# A nanobody against a YgjP-like metallopeptidase domain

A tryptophan on a helix, next to a β-strand and among charged side chains, marks this site on a YgjP-like metallopeptidase domain-containing protein from Alphaproteobacteria. The binder is a nanobody.

Target sequence: MFLRAGKKTLPDHIEIQTGASAVRIRLKANPRAQRYLLRLPADRSGPVLTVPKGGDLARAERFARQHIDWLIERLQDRADHVTFLPGEIVPLRGEDHVIVPTGKLRGLITLGRNDAGLPALFVPGAEDHIPRKVTTWLKEQARADLSARTTLHAATIGKKVAAISIRDTTSRWGSCASNGRLSFSWRLILAPTEILDYVAAHEVAHLKEMNHSARFWRLCEQLAPQTPKARVWLKQNGVRLHGYG

Starting nanobody: EVQLVESGGGVVQPGRSLRLSCAASGFTISDYEMHWVRQAPGKGLEWIGNIQQRGRISYNPSLKSLVTISRDDSTNTLYLQMNSLRAEDTAIYYCARGGGDLGVEDSKPLLDYWGKGTLVTVSS

Folding the sequences together gives this model.
Amino acid sequence: MFLRAGKKTLPDHIEIQTGASAVRIRLKANPRAQRYLLRLPADRSGPVLTVPKGGDLARAERFARQHIDWLIERLQDRADHVTFLPGEIVPLRGEDHVIVPTGKLRGLITLGRNDAGLPALFVPGAEDHIPRKVTTWLKEQARADLSARTTLHAATIGKKVAAISIRDTTSRWGSCASNGRLSFSWRLILAPTEILDYVAAHEVAHLKEMNHSARFWRLCEQLAPQTPKARVWLKQNGVRLHGYG
Amino acid sequence: EVQLVESGGGVVQPGRSLRLSCAASGFTISDYEMHWVRQAPGKGLEWIGNIQQRGRISYNPSLKSLVTISRDDSTNTLYLQMNSLRAEDTAIYYCARGGGDLGVEDSKPLLDYWGKGTLVTVSS
Repeated sequence: MFLRAGKKTLPDHIEIQTGASAVRIRLKANPRAQRYLLRLPADRSGPVLTVPKGGDLARAERFARQHIDWLIERLQDRADHVTFLPGEIVPLRGEDHVIVPTGKLRGLITLGRNDAGLPALFVPGAEDHIPRKVTTWLKEQARADLSARTTLHAATIGKKVAAISIRDTTSRWGSCASNGRLSFSWRLILAPTEILDYVAAHEVAHLKEMNHSARFWRLCEQLAPQTPKARVWLKQNGVRLHGYG
Repeated sequence: EVQLVESGGGVVQPGRSLRLSCAASGFTISDYEMHWVRQAPGKGLEWIGNIQQRGRISYNPSLKSLVTISRDDSTNTLYLQMNSLRAEDTAIYYCARGGGDLGVEDSKPLLDYWGKGTLVTVSS
């Protein structure tokens, strides 16, 4: 169904690409409005972009892209937040793990099963240090996984990855700079391995195709056949993962 | 009744620092985005920065090295620390609240309640 602004037909919504994912924004034509207005309603109904008198789809998309980081930040701030406290759940590689203090001051974080047989992350150290220790460990796991997957994908297309950075950014899952440096959110380690792999492939594909063209998507799907499903998964689950840590 | 009352303004010499306060009543400041905005004589409004509900802070890029925003939830008070003040920093400084619905129009946030402002004069 298309909305009308003046004499033009507008779609009900737009999707703004945010690297490996996208944000859906509802459009609302308002012939009495003088300016574009991007809102995030308090009732959690999702983002809305008001299109003013004389507005069109191209300008609406441009306005939304201009403010997309503003929007993503607030969507993520509204998501439920999980601090990595004892007893909390970490979806390590998409599988829930309970944080269990070892009661010892020294040692490494280890994986295992708790007394009930559930997957567990055994964490040494003082209890008030556990959230930081878990976060640091997860960042190390993310670096290892992303390094392995980006190296494999880059080799497939005859490229080498110059460097990767693991970041605490919340607006994009990954990025590729013009100099070939790749950056990723550490929170990718909280997604199933096939999703992390898709994002790795997505950024590696940018080493050959800078824009999200048809050629880019064909390359991305060749590297990571799960690309269509992973895009849907990130759109549905990405905001929730940004609530961890 | 929602009220915002700024204080801490006055005459200050160039190069000095000044801290402004904004006492909020009628609502809990940690439930809203809170903003600082200023207006120099004969000029338009200039957004300084904000603090979001969960404590994330954003600044106008041209001012970010000169200002620090903070919030004390126990006293329901918003603060603006200003350093290395210059004559061009002479302005009325306003505390303002973001609405329940968050929004951006013409690259500016929507603000629903404003204080009366406090005058800062930077003069040798």

Every complex described here is a model, and every binding outcome is predicted from it rather than measured. Numbering runs sequentially along each chain, without an antibody scheme.

The tryptophan is the target's Trp70. Its helix also carries Glu73, Arg74 and Asp77, which face the nanobody's CDR1 and CDR2 loops, while CDR3 lies along the target strand from Leu37 to Leu40. Each round alters the incumbent, the best design so far, and is judged against it.

## Round 1: V104Q

Glutamine replaces CDR3's Val104, which shares a backbone hydrogen bond with target Leu38 and nestles against Leu38, His67 and Trp70. Predicted affinity decreases sharply. No reliable pose emerges, probably because a polar amide is costly to bury on this largely nonpolar patch.

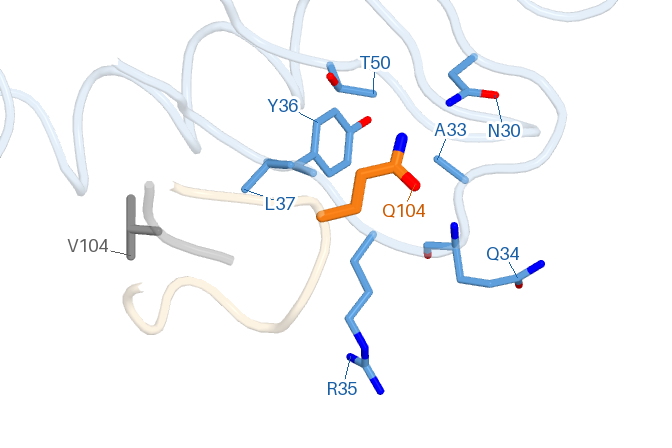
V104Q overlaid on the earlier pose, with the old side chain gray, the new one orange, and target residues including Arg35, Tyr36 and Leu37 blue. The close-ups each come from a single predicted structure, whose polar contacts are dashed; the text goes by what most predictions agree on, which may be fewer bonds.

## Round 2: G100A

Gly100 in CDR3, which only grazes target Ala42 and Arg78, becomes alanine. The variant is predicted to bind better and becomes the incumbent. Its contacts are unchanged and do not explain the gain, though alanine may stiffen the loop in a useful shape.

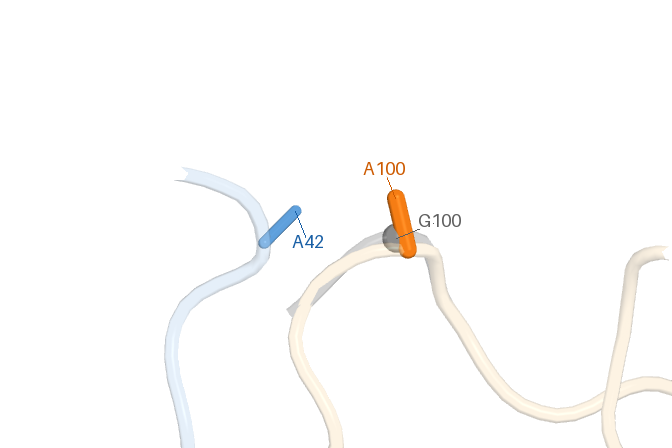
G100A beside target Ala42.

## Round 3: L102W

CDR3's Leu102 pairs its backbone with that of target Leu40 and rests on Trp70 and Arg74. A swap to tryptophan is predicted to be severely damaging. The nanobody cannot be placed with confidence, suggesting that an indole is too large to fit between strand and helix.

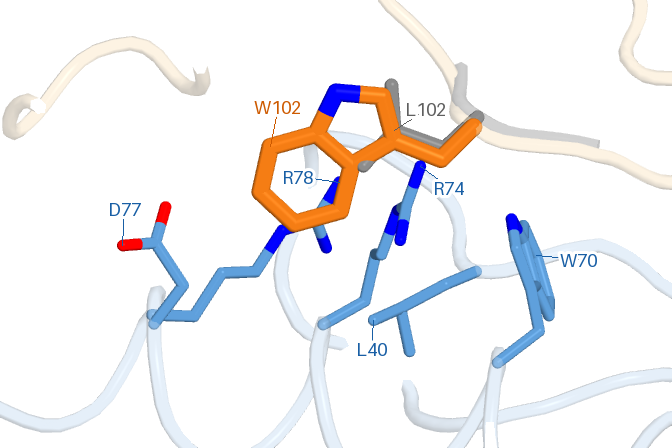
L102W with target Leu40, Trp70 and Arg74.

## Round 4: E33Y

Tyrosine takes the place of Glu33 in CDR1, the salt-bridge partner of target Arg74. The variant underperforms badly in silico and has no dependable pose. A neutral ring presumably cannot stand in for the carboxylate facing the arginine.

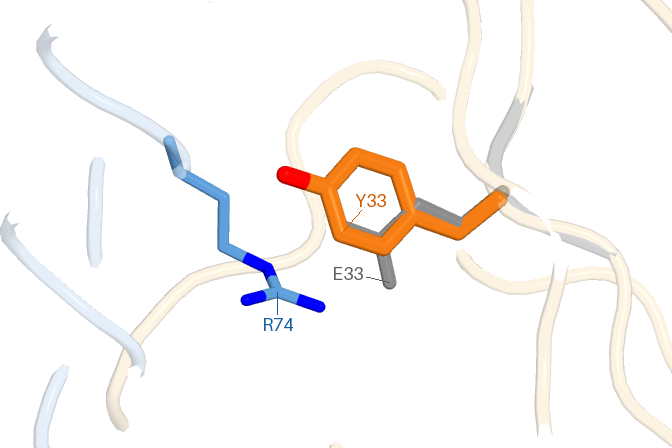
E33Y overlaid on the earlier pose, beside target Arg74.

## Round 5: G103D

This swap puts aspartate at CDR3's Gly103, which brushes target Leu38, Arg39 and Trp70. It is expected to reduce affinity greatly. No convincing complex results, despite the nearby arginine. A carboxylate held so close to the strand may shed water without finding a partner.

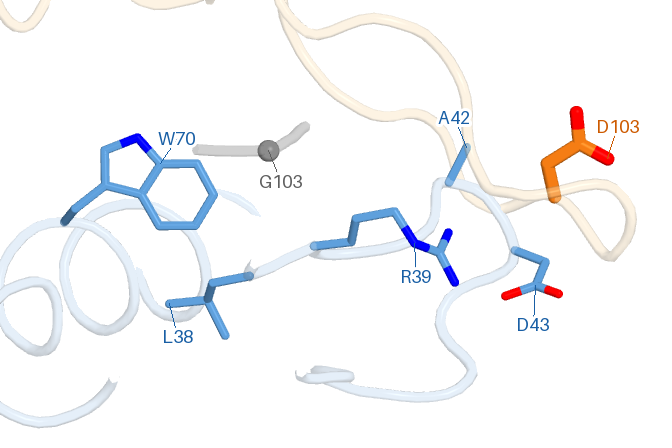
G103D overlaid on the earlier pose, near target Leu38, Arg39, Asp43 and Trp70.

## Round 6: R56Y

Arg56 in CDR2, which lies against target Glu73 and forms a salt bridge with it, becomes tyrosine. The variant is predicted to bind worse. Tyrosine only skims target Asp77, while binder Arg54 trades its hydrogen bond to the Asp77 backbone for a salt bridge. That apparently fails to repay the lost pairing with Glu73.

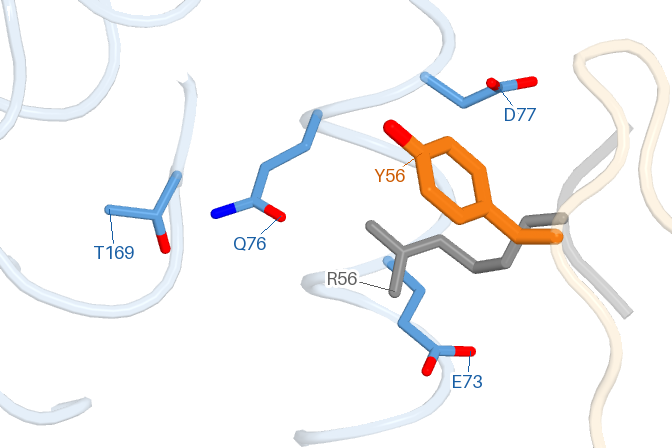
R56Y with target Glu73, Gln76 and Asp77.

## Round 7: G103A

Alanine replaces the binder's Gly103, with its faint contacts to target Leu38, Arg39 and Trp70. The swap is predicted to be tolerated, with essentially no change, and the incumbent keeps glycine. The methyl group leans on Arg39, so there seems to be room for a small, neutral side chain.

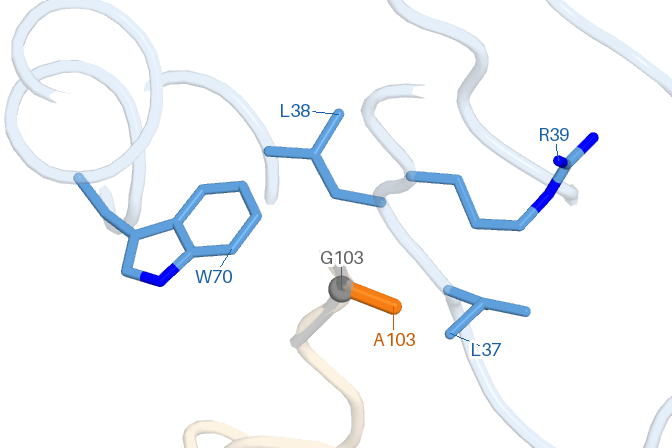
G103A with target Leu37, Leu38, Arg39 and Trp70.

## Round 8: L102T and S107K

In CDR3, threonine replaces Leu102, which engages the target's Leu40 backbone, Trp70 and Arg74, and lysine replaces Ser107, which hydrogen-bonds to target Gln66. Predicted affinity decreases steeply, and the pose becomes uncertain. Threonine may be too short and polar to cover Trp70, or lysine may disrupt the bond to Gln66; the two effects cannot be separated.

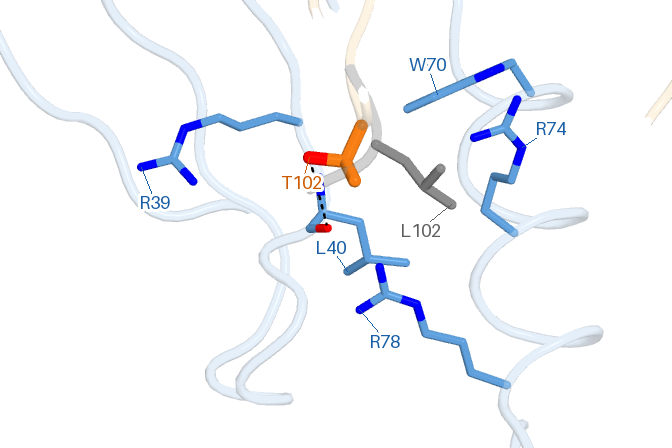
L102T with target Leu40, Trp70 and Arg74.

## Round 9: Q52R

Gln52 in CDR2, scarcely in contact with target Glu73, Arg74 and Asp77, becomes arginine. This variant outperforms the incumbent in silico and succeeds it, carrying Ala100 along. Arg52 lies against Glu73 and forms salt bridges with both Glu73 and Asp77. Pairing with these acids likely outweighs repulsion from the nearby Arg74.

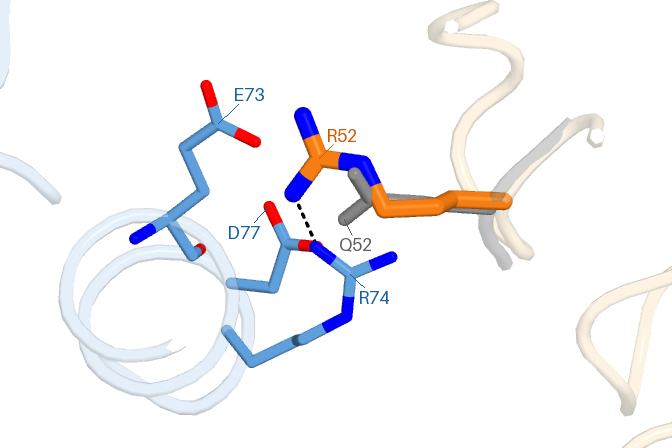
Q52R with target Glu73, Arg74 and Asp77.

## Round 10: G103F and E105K

The binder's Gly103, lightly touching target Leu38, Arg39 and Trp70, becomes phenylalanine, and its Glu105, resting on target Arg35, becomes lysine. The variant is predicted to bind far worse.

Phe103 meets target Leu37 and Arg39, and Lys105 meets Arg35 and Leu37. Binder Arg54, Asp101 and Leu102 gain contacts too, but Leu110 loses its hold on target Leu37. The ring may displace the loop, or lysine may be repelled by Arg35. Added contact need not mean a better fit.

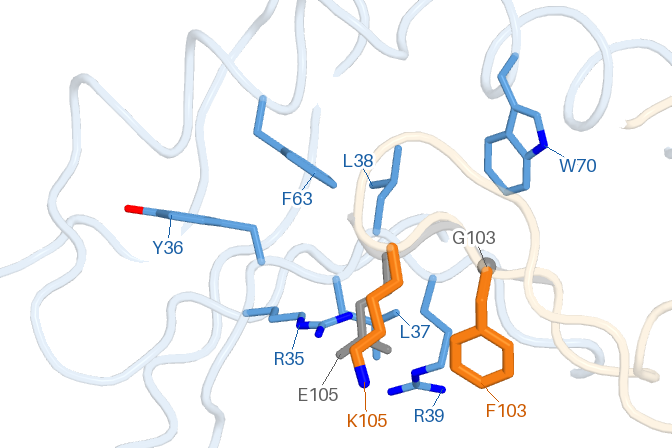
G103F and E105K with target Arg35, Leu37, Arg39 and Trp70.

## Round 11: R54K and V104I

Lysine replaces CDR2's Arg54, which hydrogen-bonds to the backbone of target Asp77. Isoleucine replaces CDR3's Val104, seated on target Leu38, His67 and Trp70. Together the swaps are expected to enhance affinity, and both pass into the incumbent.

Each new residue keeps its predecessor's contacts, including the backbone bond to Leu38. Isoleucine's extra carbon may fill the nonpolar patch more fully, but neither swap can be credited alone.

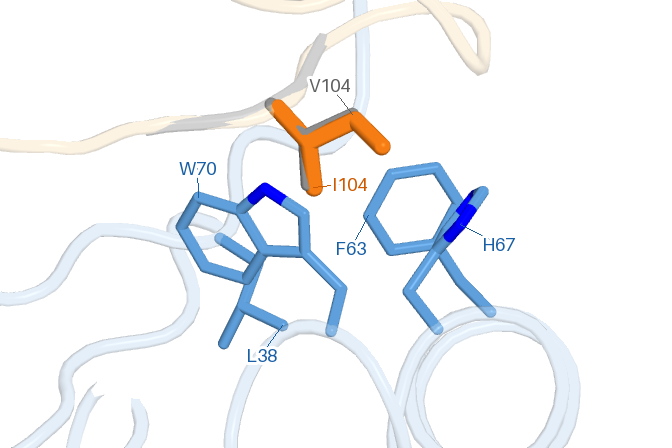
V104I with target Leu38, Phe63, His67 and Trp70.

## Round 12: E33S

The binder's Glu33, still paired with target Arg74, becomes serine. The swap is predicted to be highly damaging and leaves no trustworthy pose. Since a small residue fares as poorly as tyrosine, lost charge is a likelier cause than crowding.

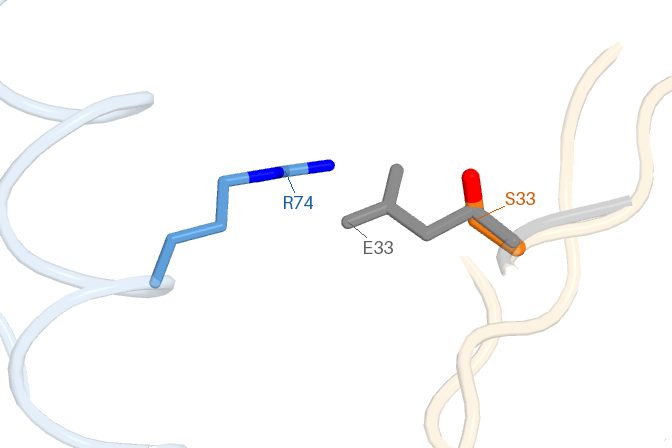
E33S overlaid on the earlier pose, beside target Arg74.

## Round 13: K54R and E105D

The binder's Lys54, bonded to the backbone of target Asp77, returns to arginine, while its Glu105, lying on target Arg35, shortens to aspartate. Predicted affinity decreases. Arg54 touches Asp77 without the hydrogen bond, and Asp105 forms a salt bridge with Arg35 and contacts target Leu37. The lost bond may matter more than the new bridge, although either swap could be responsible.

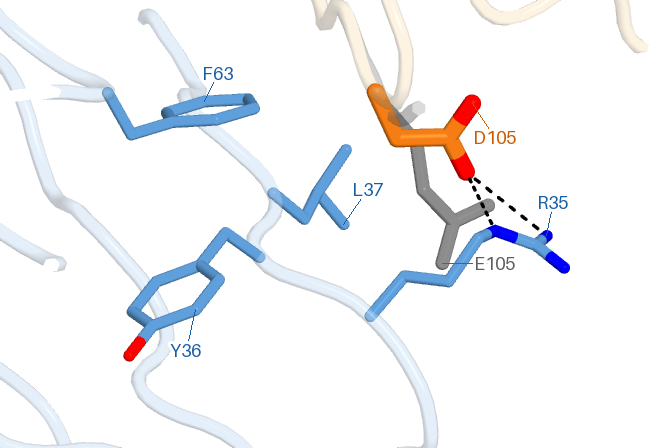
E105D with target Arg35, Tyr36 and Leu37.

## Round 14: E33Y

Tyrosine again replaces Glu33, the partner of target Arg74, now in a binder carrying Arg52, Lys54 and Ile104. The variant is predicted to bind much worse, with no well-defined pose. Gains elsewhere apparently cannot make up for this salt bridge.

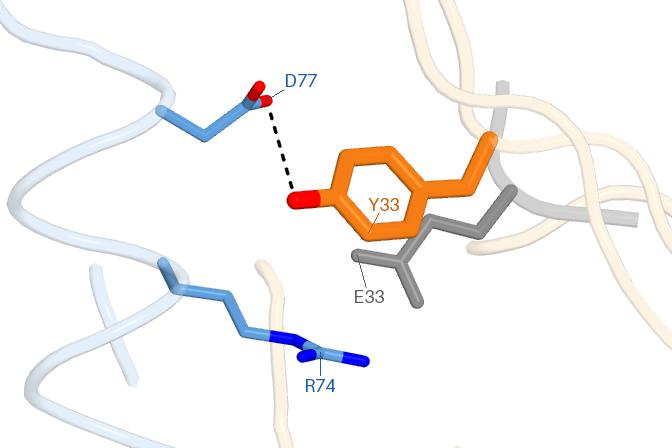
E33Y with target Arg74 and Asp77.

## Round 15: R56N and G103Y

Asparagine replaces the binder's Arg56, which by now has no stable contact with the target. Tyrosine replaces its Gly103, which skims target Leu37, Leu38, Arg39 and Trp70. The pair underperforms in silico by a wide margin.

Asn56 hardly reaches target Asp77, Tyr103 presses on Leu37 and Arg39, and binder Asp101 adds contact with Arg39. The resemblance to round 10 casts suspicion on a ring at position 103, though neither round tests one alone.

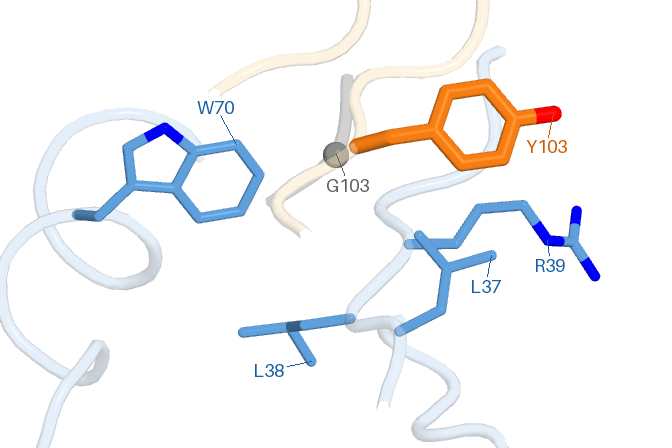
G103Y with target Leu37, Leu38, Arg39 and Trp70.

## The design with Q52R, R54K, G100A and V104I

The best design overall comes from round 11. It is predicted to bind far better than the starting nanobody, and its interface is modeled with moderate confidence.

Final sequence: EVQLVESGGGVVQPGRSLRLSCAASGFTISDYEMHWVRQAPGKGLEWIGNIRQKGRISYNPSLKSLVTISRDDSTNTLYLQMNSLRAEDTAIYYCARGGADLGIEDSKPLLDYWGKGTLVTVSS

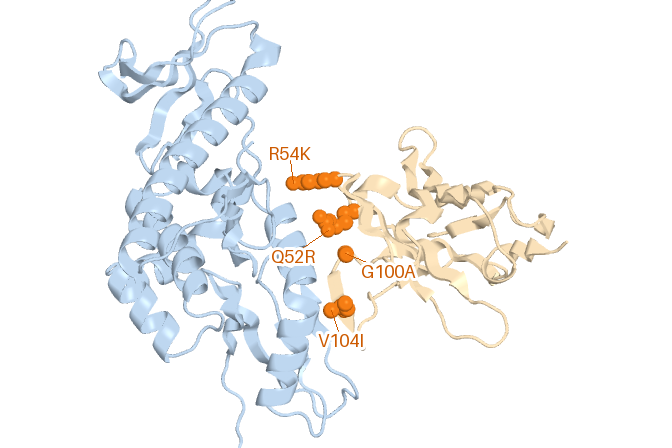
The final complex, with the target pale blue, the binder pale orange, and side chains that differ from the start as orange spheres.

## What this target wants

The predictions favor a CDR3 whose backbone pairs with target Leu38 and Leu40 while aliphatic side chains cover Trp70: leucine at binder position 102 and isoleucine or valine at 104. They disfavor tryptophan at 102 and a polar amide at 104. Between these, position 103 does best as glycine or alanine; aspartate is penalized, and aromatic rings are suspect. Alanine is preferred to glycine at 100.

Around this core, the models favor complementary charges. Binder position 33 calls for glutamate opposite target Arg74, and both neutral replacements are costly. Target Glu73 and Asp77 suit a basic CDR2, with arginine at 52, lysine at 54 bonding to the Asp77 backbone, and Arg56 retained. Binder Asp101 and Asp106 pair with target Arg39 and Arg35, and binder Ser107 and Leu110 meet target Gln66 and Leu37, although none is tested alone. Glutamate remains the safer choice at binder position 105, since both variants that replace it are predicted to bind worse.